Nanobody variants against pyrimidine dimer DNA glycosylase

The target was pyrimidine dimer DNA glycosylase: MRLWHEELLTRLPRQQLLGQHRECCALRGNGWGRKHATVNYVFSHSPYKLYLYHMKVMKEMKRRGYRNNPLWEDPYYRGNSCPAHDDESLGDKNEDEGYPEHDLRYLQECLENLHQKGIII

The starting nanobody, numbered sequentially along the chain, was: EVQLVESGGGVVQPGGSLRLSCAASGFLFRDNINYWYRQAAGIERELIASINDDDDLYYVDSVKGRFTISRDNSENTMYLQMNSLRAEDTGLYYCATLYKIGGGPAKVWGQGTLVTVSS

The predicted pose of the binder on its target:
């Protein structure tokens, strides 16, 4: 499980893009705060920042003609099995877009990871 | 000023139909995610339907096949067509919109319109 660097989202193959959507849904729901080596930094930021990242994923899916449950476009929504956020739990809605961890070094790491899977973009 | 106003509630027999309307001012439904919620006495508000800017729809299982959410962009009005009404559909019905981020998204609520289903 990982969040691909935000600059790669428009270049991901279909499988990786759809997988990213499912991982965002899981992290926004009951996966929030559950330790994973590659996503722990996500939990040091607000759930609202994850929502903003997920919106980039869903924007690209929409451009490719893929359909989503429209409720995921709501930052308070956490899936049908998880109680929705309130304003306190969602965090600061004035937060800047983007993860500072998604820097050039992380971009290179993501590209190498994709390359090891036989994906060259 | 941003405002939502519901109308169309009333008393209806089981098996009957009602159409709720929601008029918006200060923003356009076509650009936003729009919702119908309901609240029965003594329980929390329940999301029952939504429609986004691409006309993607959501319905809670208890209303699927009976309720239809729609939007008229020329009138800037959202509707909830409620068919095959049951006693458990009784409650206060709210429209809501999650609209435009300047300092983040904001959810706007109407005041509610009462639906009573009784024989």

All structures and binding effects here were computed rather than measured, so they may be mistaken.

Design 1 changed the binder's D to L at position 54 in CDR2 and G to N at position 104 in CDR3. D54 had formed a salt bridge with target K62, while G104 only grazed target Y48, K93 and N94. The pair was predicted to weaken binding, so the starting nanobody remained the parent, the best design so far. L54 still lay against K62 but could not pair with its charge, a plausible cost.

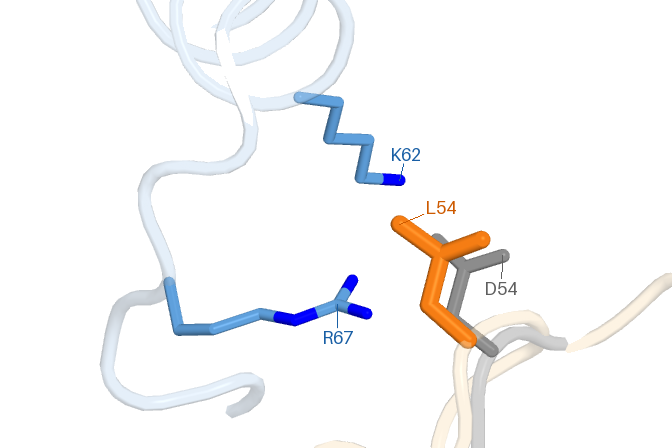
D to L at position 54, with the old side chain in gray, the new one in orange, and target K62 and R67 in blue. Throughout, dashed lines are the polar contacts of just the one model drawn; the text follows the consensus of the predictions, so the two can differ.

Design 2 substituted D to A at position 53 in CDR2, where the aspartate had sat near target E73. The calculation favored it, and it became the parent. A53 made no lasting contact, so the gain probably came from relieving repulsion between two acids. Binder N52 now packed against E73, although binder D54 also came close to that charge.

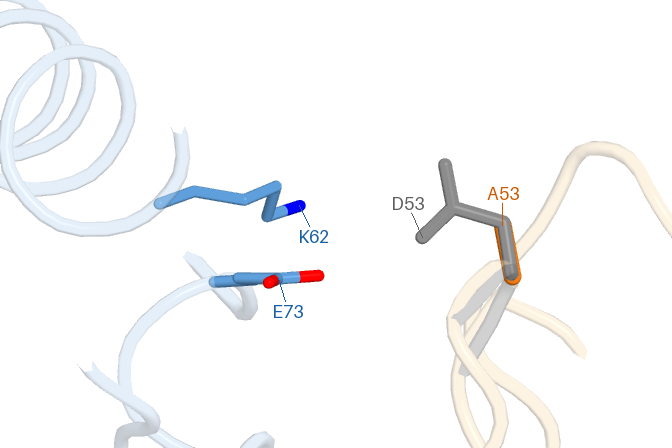
D to A at position 53, with target K62 and E73.

Design 3 combined Y to H at position 58 in CDR2 with P to V at position 105 in CDR3. Y58 had rested on target P70 and L71, and P105 on target Y48 and P75, with a backbone hydrogen bond to K93. This design was strongly disfavored by the calculation, which found no reliable binding arrangement. A smaller, more polar ring or a less rigid CDR3 could have been responsible.

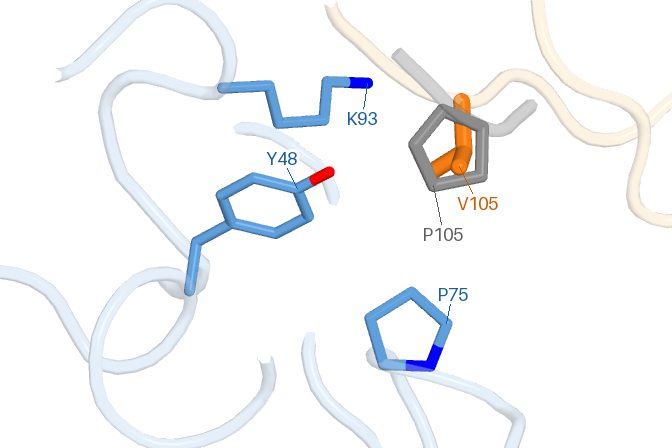
P to V at position 105, with target Y48, P75 and K93.

Design 4 made two CDR3 substitutions, L to H at position 98 and G to Y at position 102. L98 had packed against target P75 and Y76, whereas G102 had no regular partner. Binding was predicted to weaken greatly. The complex could not be modelled with confidence, so the loss of leucine's nonpolar packing was only a possible cause.

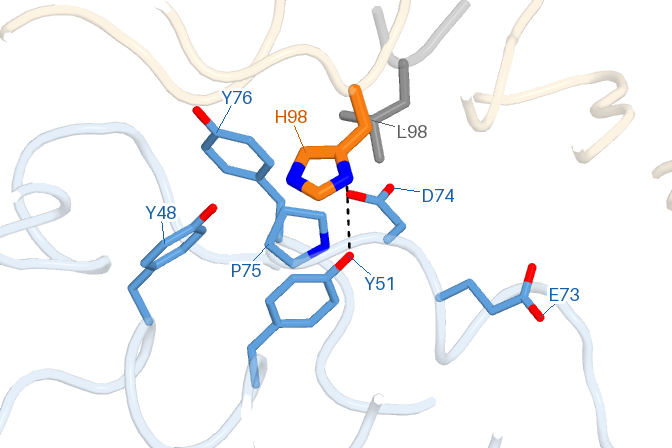
L to H at position 98, with target residues including D74, P75 and Y76.

Design 5 changed N to Y at position 52 and D to Y at position 54. N52 had touched target P70 and hydrogen-bonded to E73, while D54 paired with target K62 and made a backbone hydrogen bond to R67. The calculation strongly disfavored the pair and gave no dependable pose. Two large rings may have crowded a region suited to short polar side chains.

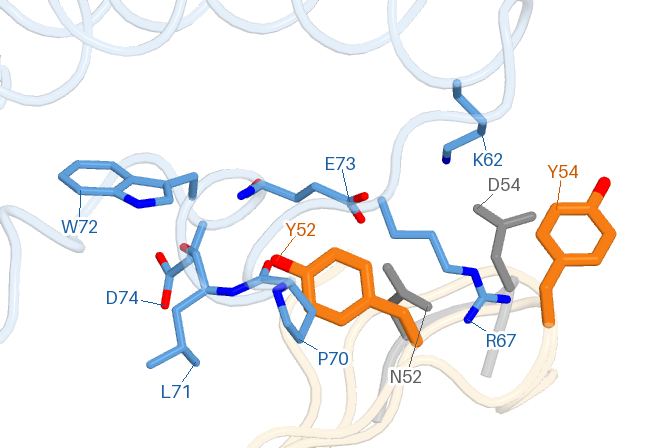
N to Y at position 52 and D to Y at position 54, laid onto the parent's pose, with target residues including K62, R67, P70 and E73.

Design 6 altered CDR1, with I to V at position 33 and Y to L at position 35. I33 had contacted target P70, and Y35 had lain against target L71 while hydrogen-bonding to D74. Much weaker binding was predicted, and the binder's placement was uncertain. Leucine could not supply the tyrosine's hydrogen bond, though the shorter valine may also have mattered.

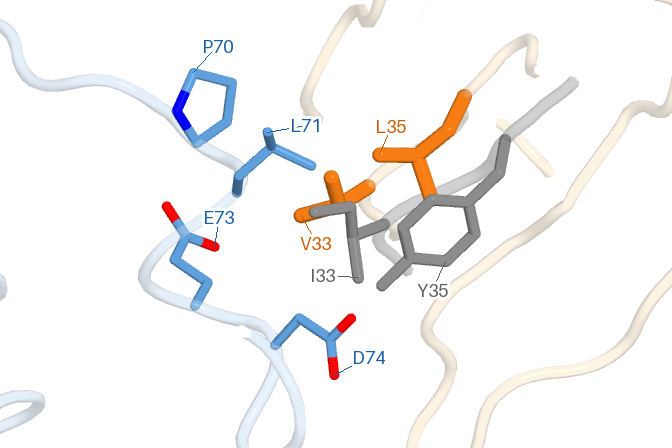
I to V at position 33 and Y to L at position 35, with target P70, L71, E73 and D74.

Design 7 carried only L to I at position 98, where leucine had met target P75 and Y76. It was disfavored by the calculation. I98 kept both contacts and added target D74, so the contacts did not explain the result. Branching nearer the backbone may have suited the loop less well.

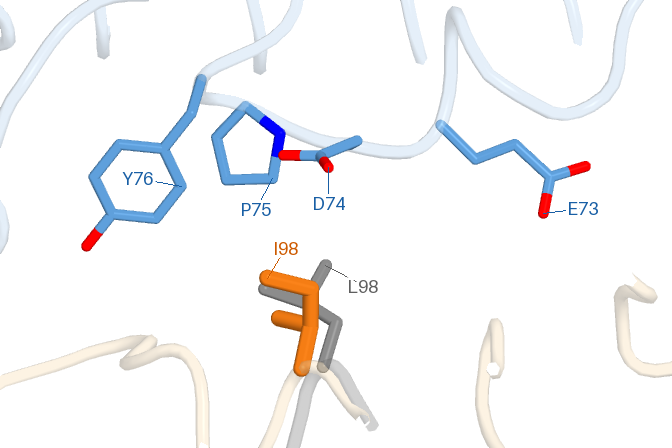
L to I at position 98, with target E73, D74, P75 and Y76.

Design 8 paired I to L at position 33 with P to Y at position 105. I33 had touched target P70, and P105 target Y48, P75 and K93. The pair was predicted to strengthen binding, and both substitutions were carried forward. L33 reached target E73 and D74 as well as P70, and Y105 added target Y51, while binder L98 lost target Y76. Broader packing at either position could have explained the gain.

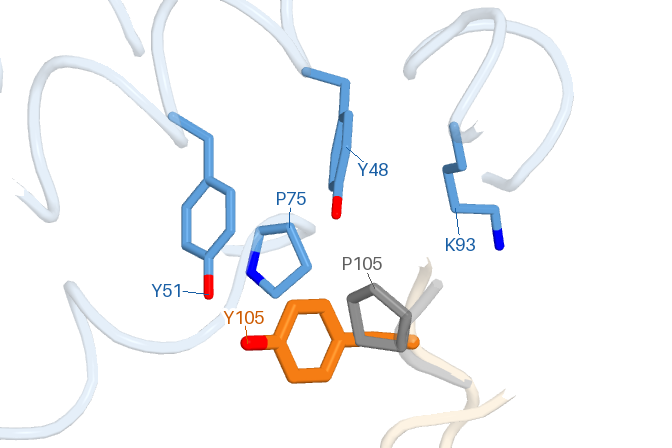
P to Y at position 105, with target Y48, Y51, P75 and K93.

Design 9 substituted Y to L at position 58, whose ring had covered target P70 and L71. The calculation disfavored it. L58 retained both neighbors and also touched target N69, so no partner was lost. A flat aromatic ring perhaps fitted this surface better than a branched chain.

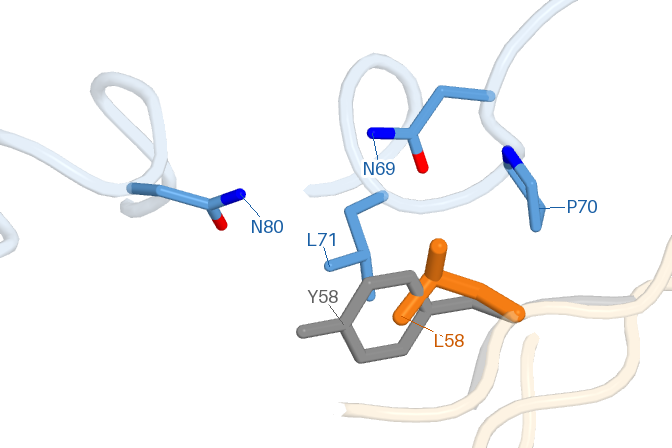
Y to L at position 58, with target N69, P70, L71 and N80.

Design 10 changed Y to E at position 35, replacing the tyrosine that packed against target L71 and hydrogen-bonded to D74. This was predicted to weaken binding sharply. E35 lost both interactions and put a negative charge beside D74, which probably repelled it. Farther away, binder Y105 lost target Y48 and P75, while binder Y58 and K107 gained target N80 and Y76 respectively, suggesting a shifted interface.

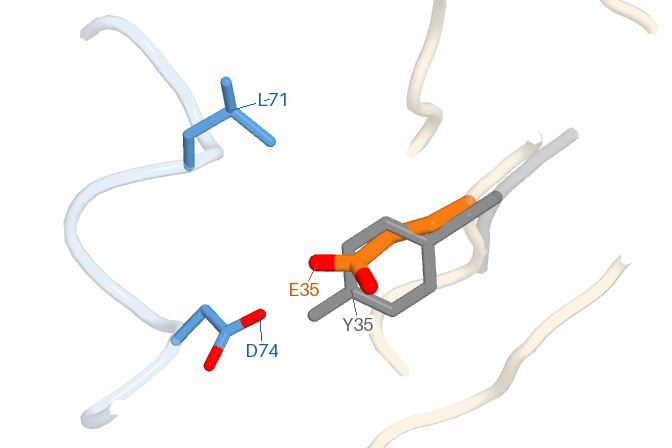
Y to E at position 35, with target L71 and D74.

Design 11 combined L to Q at position 98 with G to L at position 104. In this parent, L98 lay against target D74 and P75, and G104 brushed target Y48 and K93. The combination was disfavored by the calculation. Q98 exchanged its packing for a hydrogen bond to D74, and L104 leaned on K93. These additions apparently did not make up for the lost nonpolar contact.

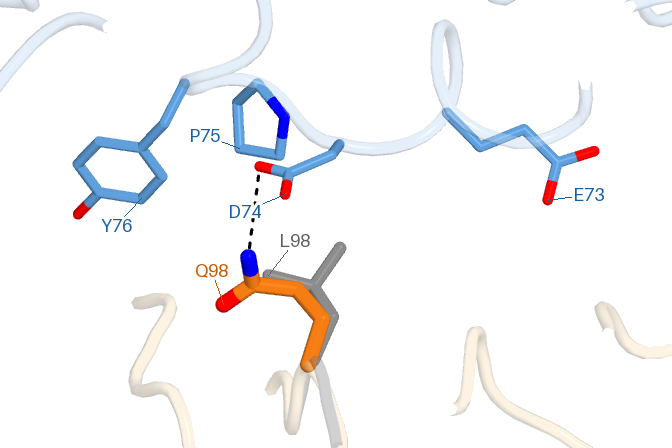
L to Q at position 98, with target E73, D74, P75 and Y76.

Design 12 changed Y to L at position 99 and Y to P at position 105, both in CDR3. Y99 had no consistent target contact, while Y105 touched target Y48, Y51 and P75. The calculation favored this design, which became the parent. The restored proline gave up Y51 but kept Y48, P75 and the backbone hydrogen bond to target K93, and L99 found no steady partner. The contacts offered no explanation, though either substitution might have improved the loop's shape.

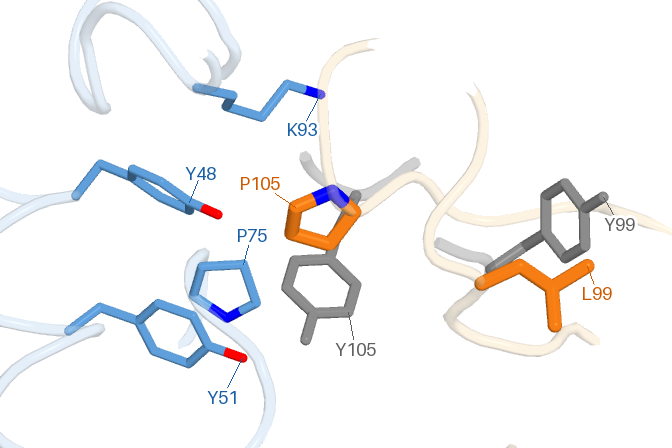
Y to P at position 105 and Y to L at position 99, with target Y48, Y51, P75 and K93.

Design 13 introduced N to H at position 52 and G to Y at position 103 in CDR3. N52 had engaged target P70 and E73, and G103 had skimmed target K93 and N94. A large weakening of binding was predicted. H52 preserved the packing and the hydrogen bond to E73, and Y103 rested on N94. Binder L98 gained target D74, but binder L33 lost P70, E73 and D74, so the added bulk may have displaced CDR1.

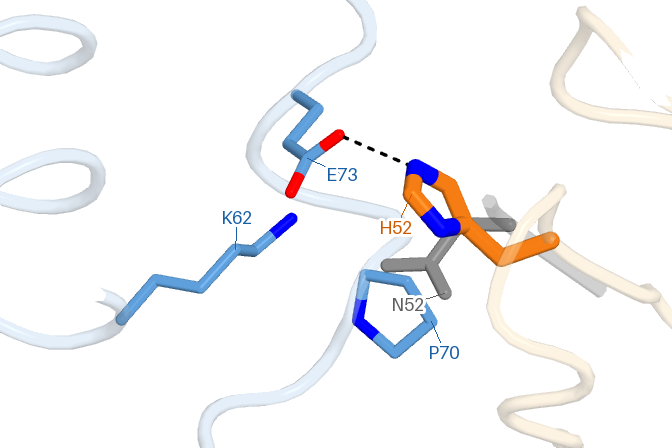
N to H at position 52, with target K62, P70 and E73.

Design 14 joined Y to E at position 35 with D to N at position 54. Y35 had contacted target L71 and D74, and D54 target K62 and R67. The calculation strongly disfavored them. E35 again sat near the like charge of D74, and neutral N54 hardly reached K62. Since E35 alone had been very costly in design 10, the share due to N54 was unclear.

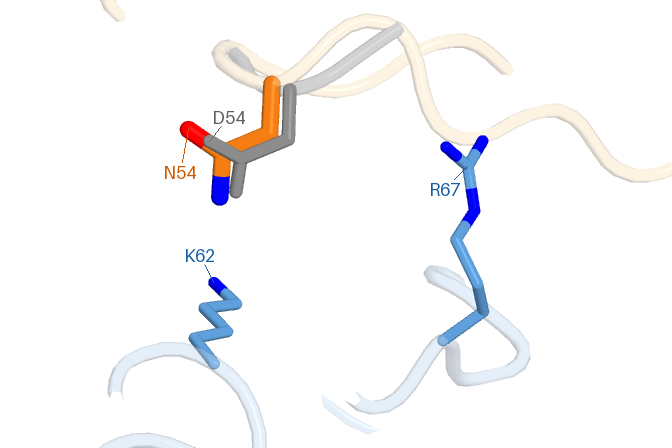
D to N at position 54, with target K62 and R67.

Design 15 substituted L to K at position 98, where the parent's leucine touched target P75. It was predicted to weaken binding greatly. K98 packed against target D74 and P75 without forming a salt bridge. Binder D56 gained packing with target R67, but binder P105 lost its backbone hydrogen bond to target K93. An unpaired charge may have unsettled CDR3.

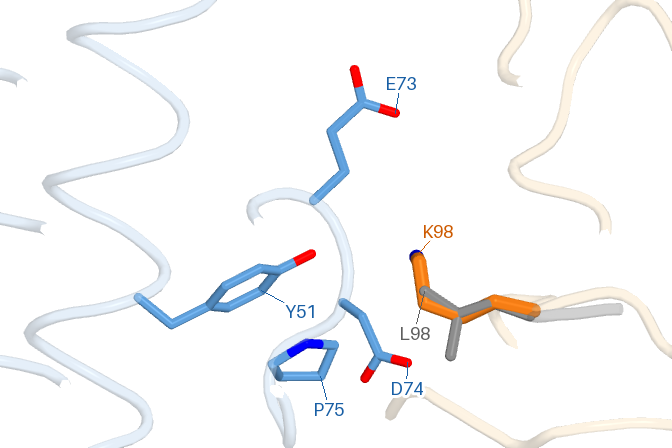
L to K at position 98, with target Y51, E73, D74 and P75.

Design 16 changed L to M at position 33, where leucine had spanned target P70, E73 and D74. The substitution was disfavored by the calculation. M33 touched P70 and L71 instead, binder N52 lost its packing against E73, and binder D54 lost its backbone bond to target R67. The longer, flexible chain seemed to fit less well beside CDR2.

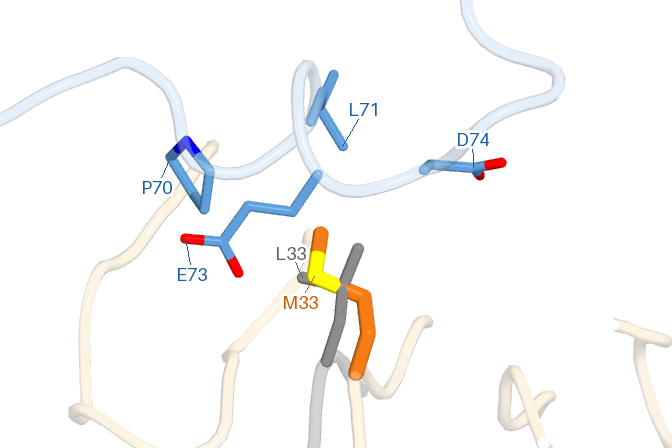
L to M at position 33, with target P70, L71, E73 and D74.

Design 17 carried D to G at position 54 and L to N at position 98. D54 had paired with target K62, and L98 had rested on target P75. Predicted binding was far weaker. G54 kept only the backbone bond to target R67, N98 made just glancing contacts, and binder P105 lost its bond to target K93. Losing the salt bridge, the nonpolar packing or both was the likely cause.

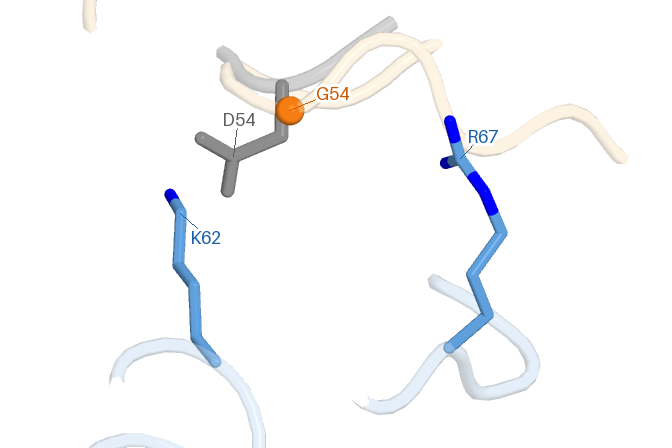
D to G at position 54, with target K62 and R67.

Design 18 changed G to L at position 104 and A to R at position 106, two CDR3 residues that had only brushed target K93. Predicted binding was essentially unchanged, and the parent was kept. L104 packed against K93, R106 found no stable partner, and binder P105 lost its backbone bond to K93. The gain and loss may have cancelled.

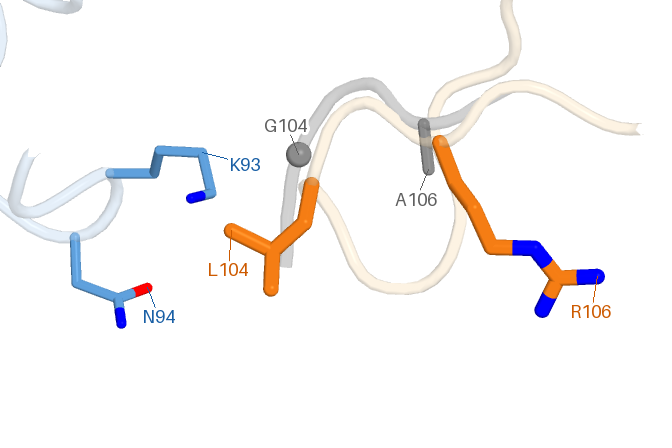
G to L at position 104 and A to R at position 106, with target K93 and N94.

Design 19 combined Y to L at position 58 with P to E at position 105. Y58 had covered target P70 and L71, and P105 had met target Y48, P75 and K93. The calculation disfavored the pair. Those contacts all persisted, L58 added target N69, and E105 hydrogen-bonded to Y48, leaving no obvious cause. L58 had been disfavored alone, so E105 was not necessarily harmful.

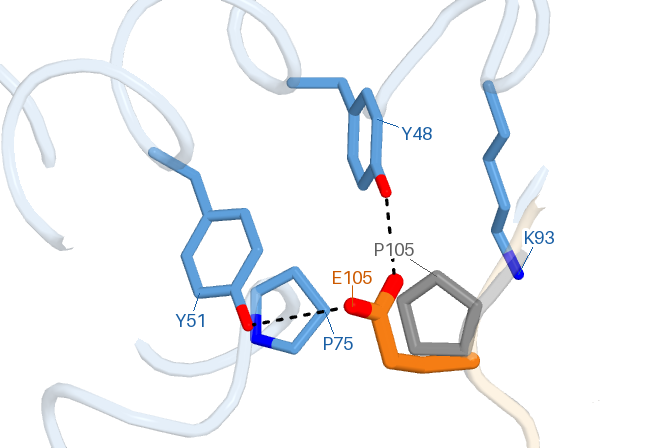
P to E at position 105, with target Y48, Y51, P75 and K93.

Design 12 was the best overall, strongly favored over the starting nanobody by the calculation and with a confidently predicted interface. It retained I to L at position 33, D to A at position 53 and Y to L at position 99.

Its sequence was: EVQLVESGGGVVQPGGSLRLSCAASGFLFRDNLNYWYRQAAGIERELIASINADDDLYYVDSVKGRFTISRDNSENTMYLQMNSLRAEDTGLYYCATLLKIGGGPAKVWGQGTLVTVSS

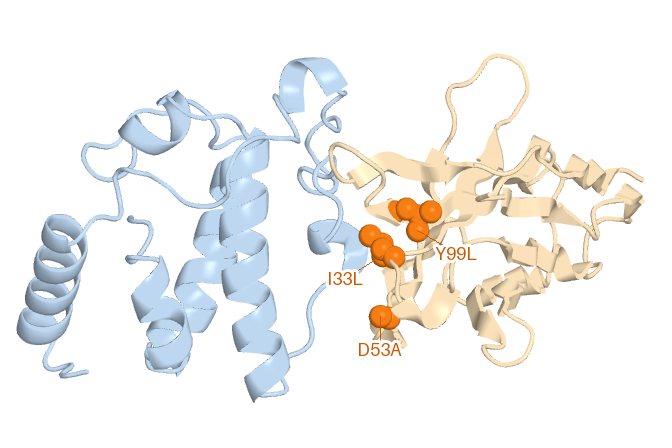
The whole final complex, with the target in pale blue, the binder in pale orange and the side chains that differ from the start as orange spheres.

Overall, the predictions favored a binder that covered the target from P70 to P75 with well-fitted nonpolar and aromatic side chains. On the binder, this meant leucine rather than methionine at position 33, tyrosine rather than leucine at 58, and leucine rather than isoleucine or lysine at 98, with framework L47 against target L71. Position 35 was best served by tyrosine, which could both pack against L71 and hydrogen-bond to target D74.

Around that center, the favored design had compact N52 hydrogen-bonded to target E73, and salt bridges from binder D54, D56 and K107 to target K62, R67 and D74 respectively. Binder position 105 packed against target Y48 and P75, with both proline and tyrosine appearing in favored designs. The predictions argued against acids at binder positions 35 and 53, near target D74 and E73, and against polar or charged residues at 98. Paired substitutions also cautioned, less firmly, against bulk at 52 and removal of the acid at 54. Additional contacts alone were a poor guide to stronger predicted binding.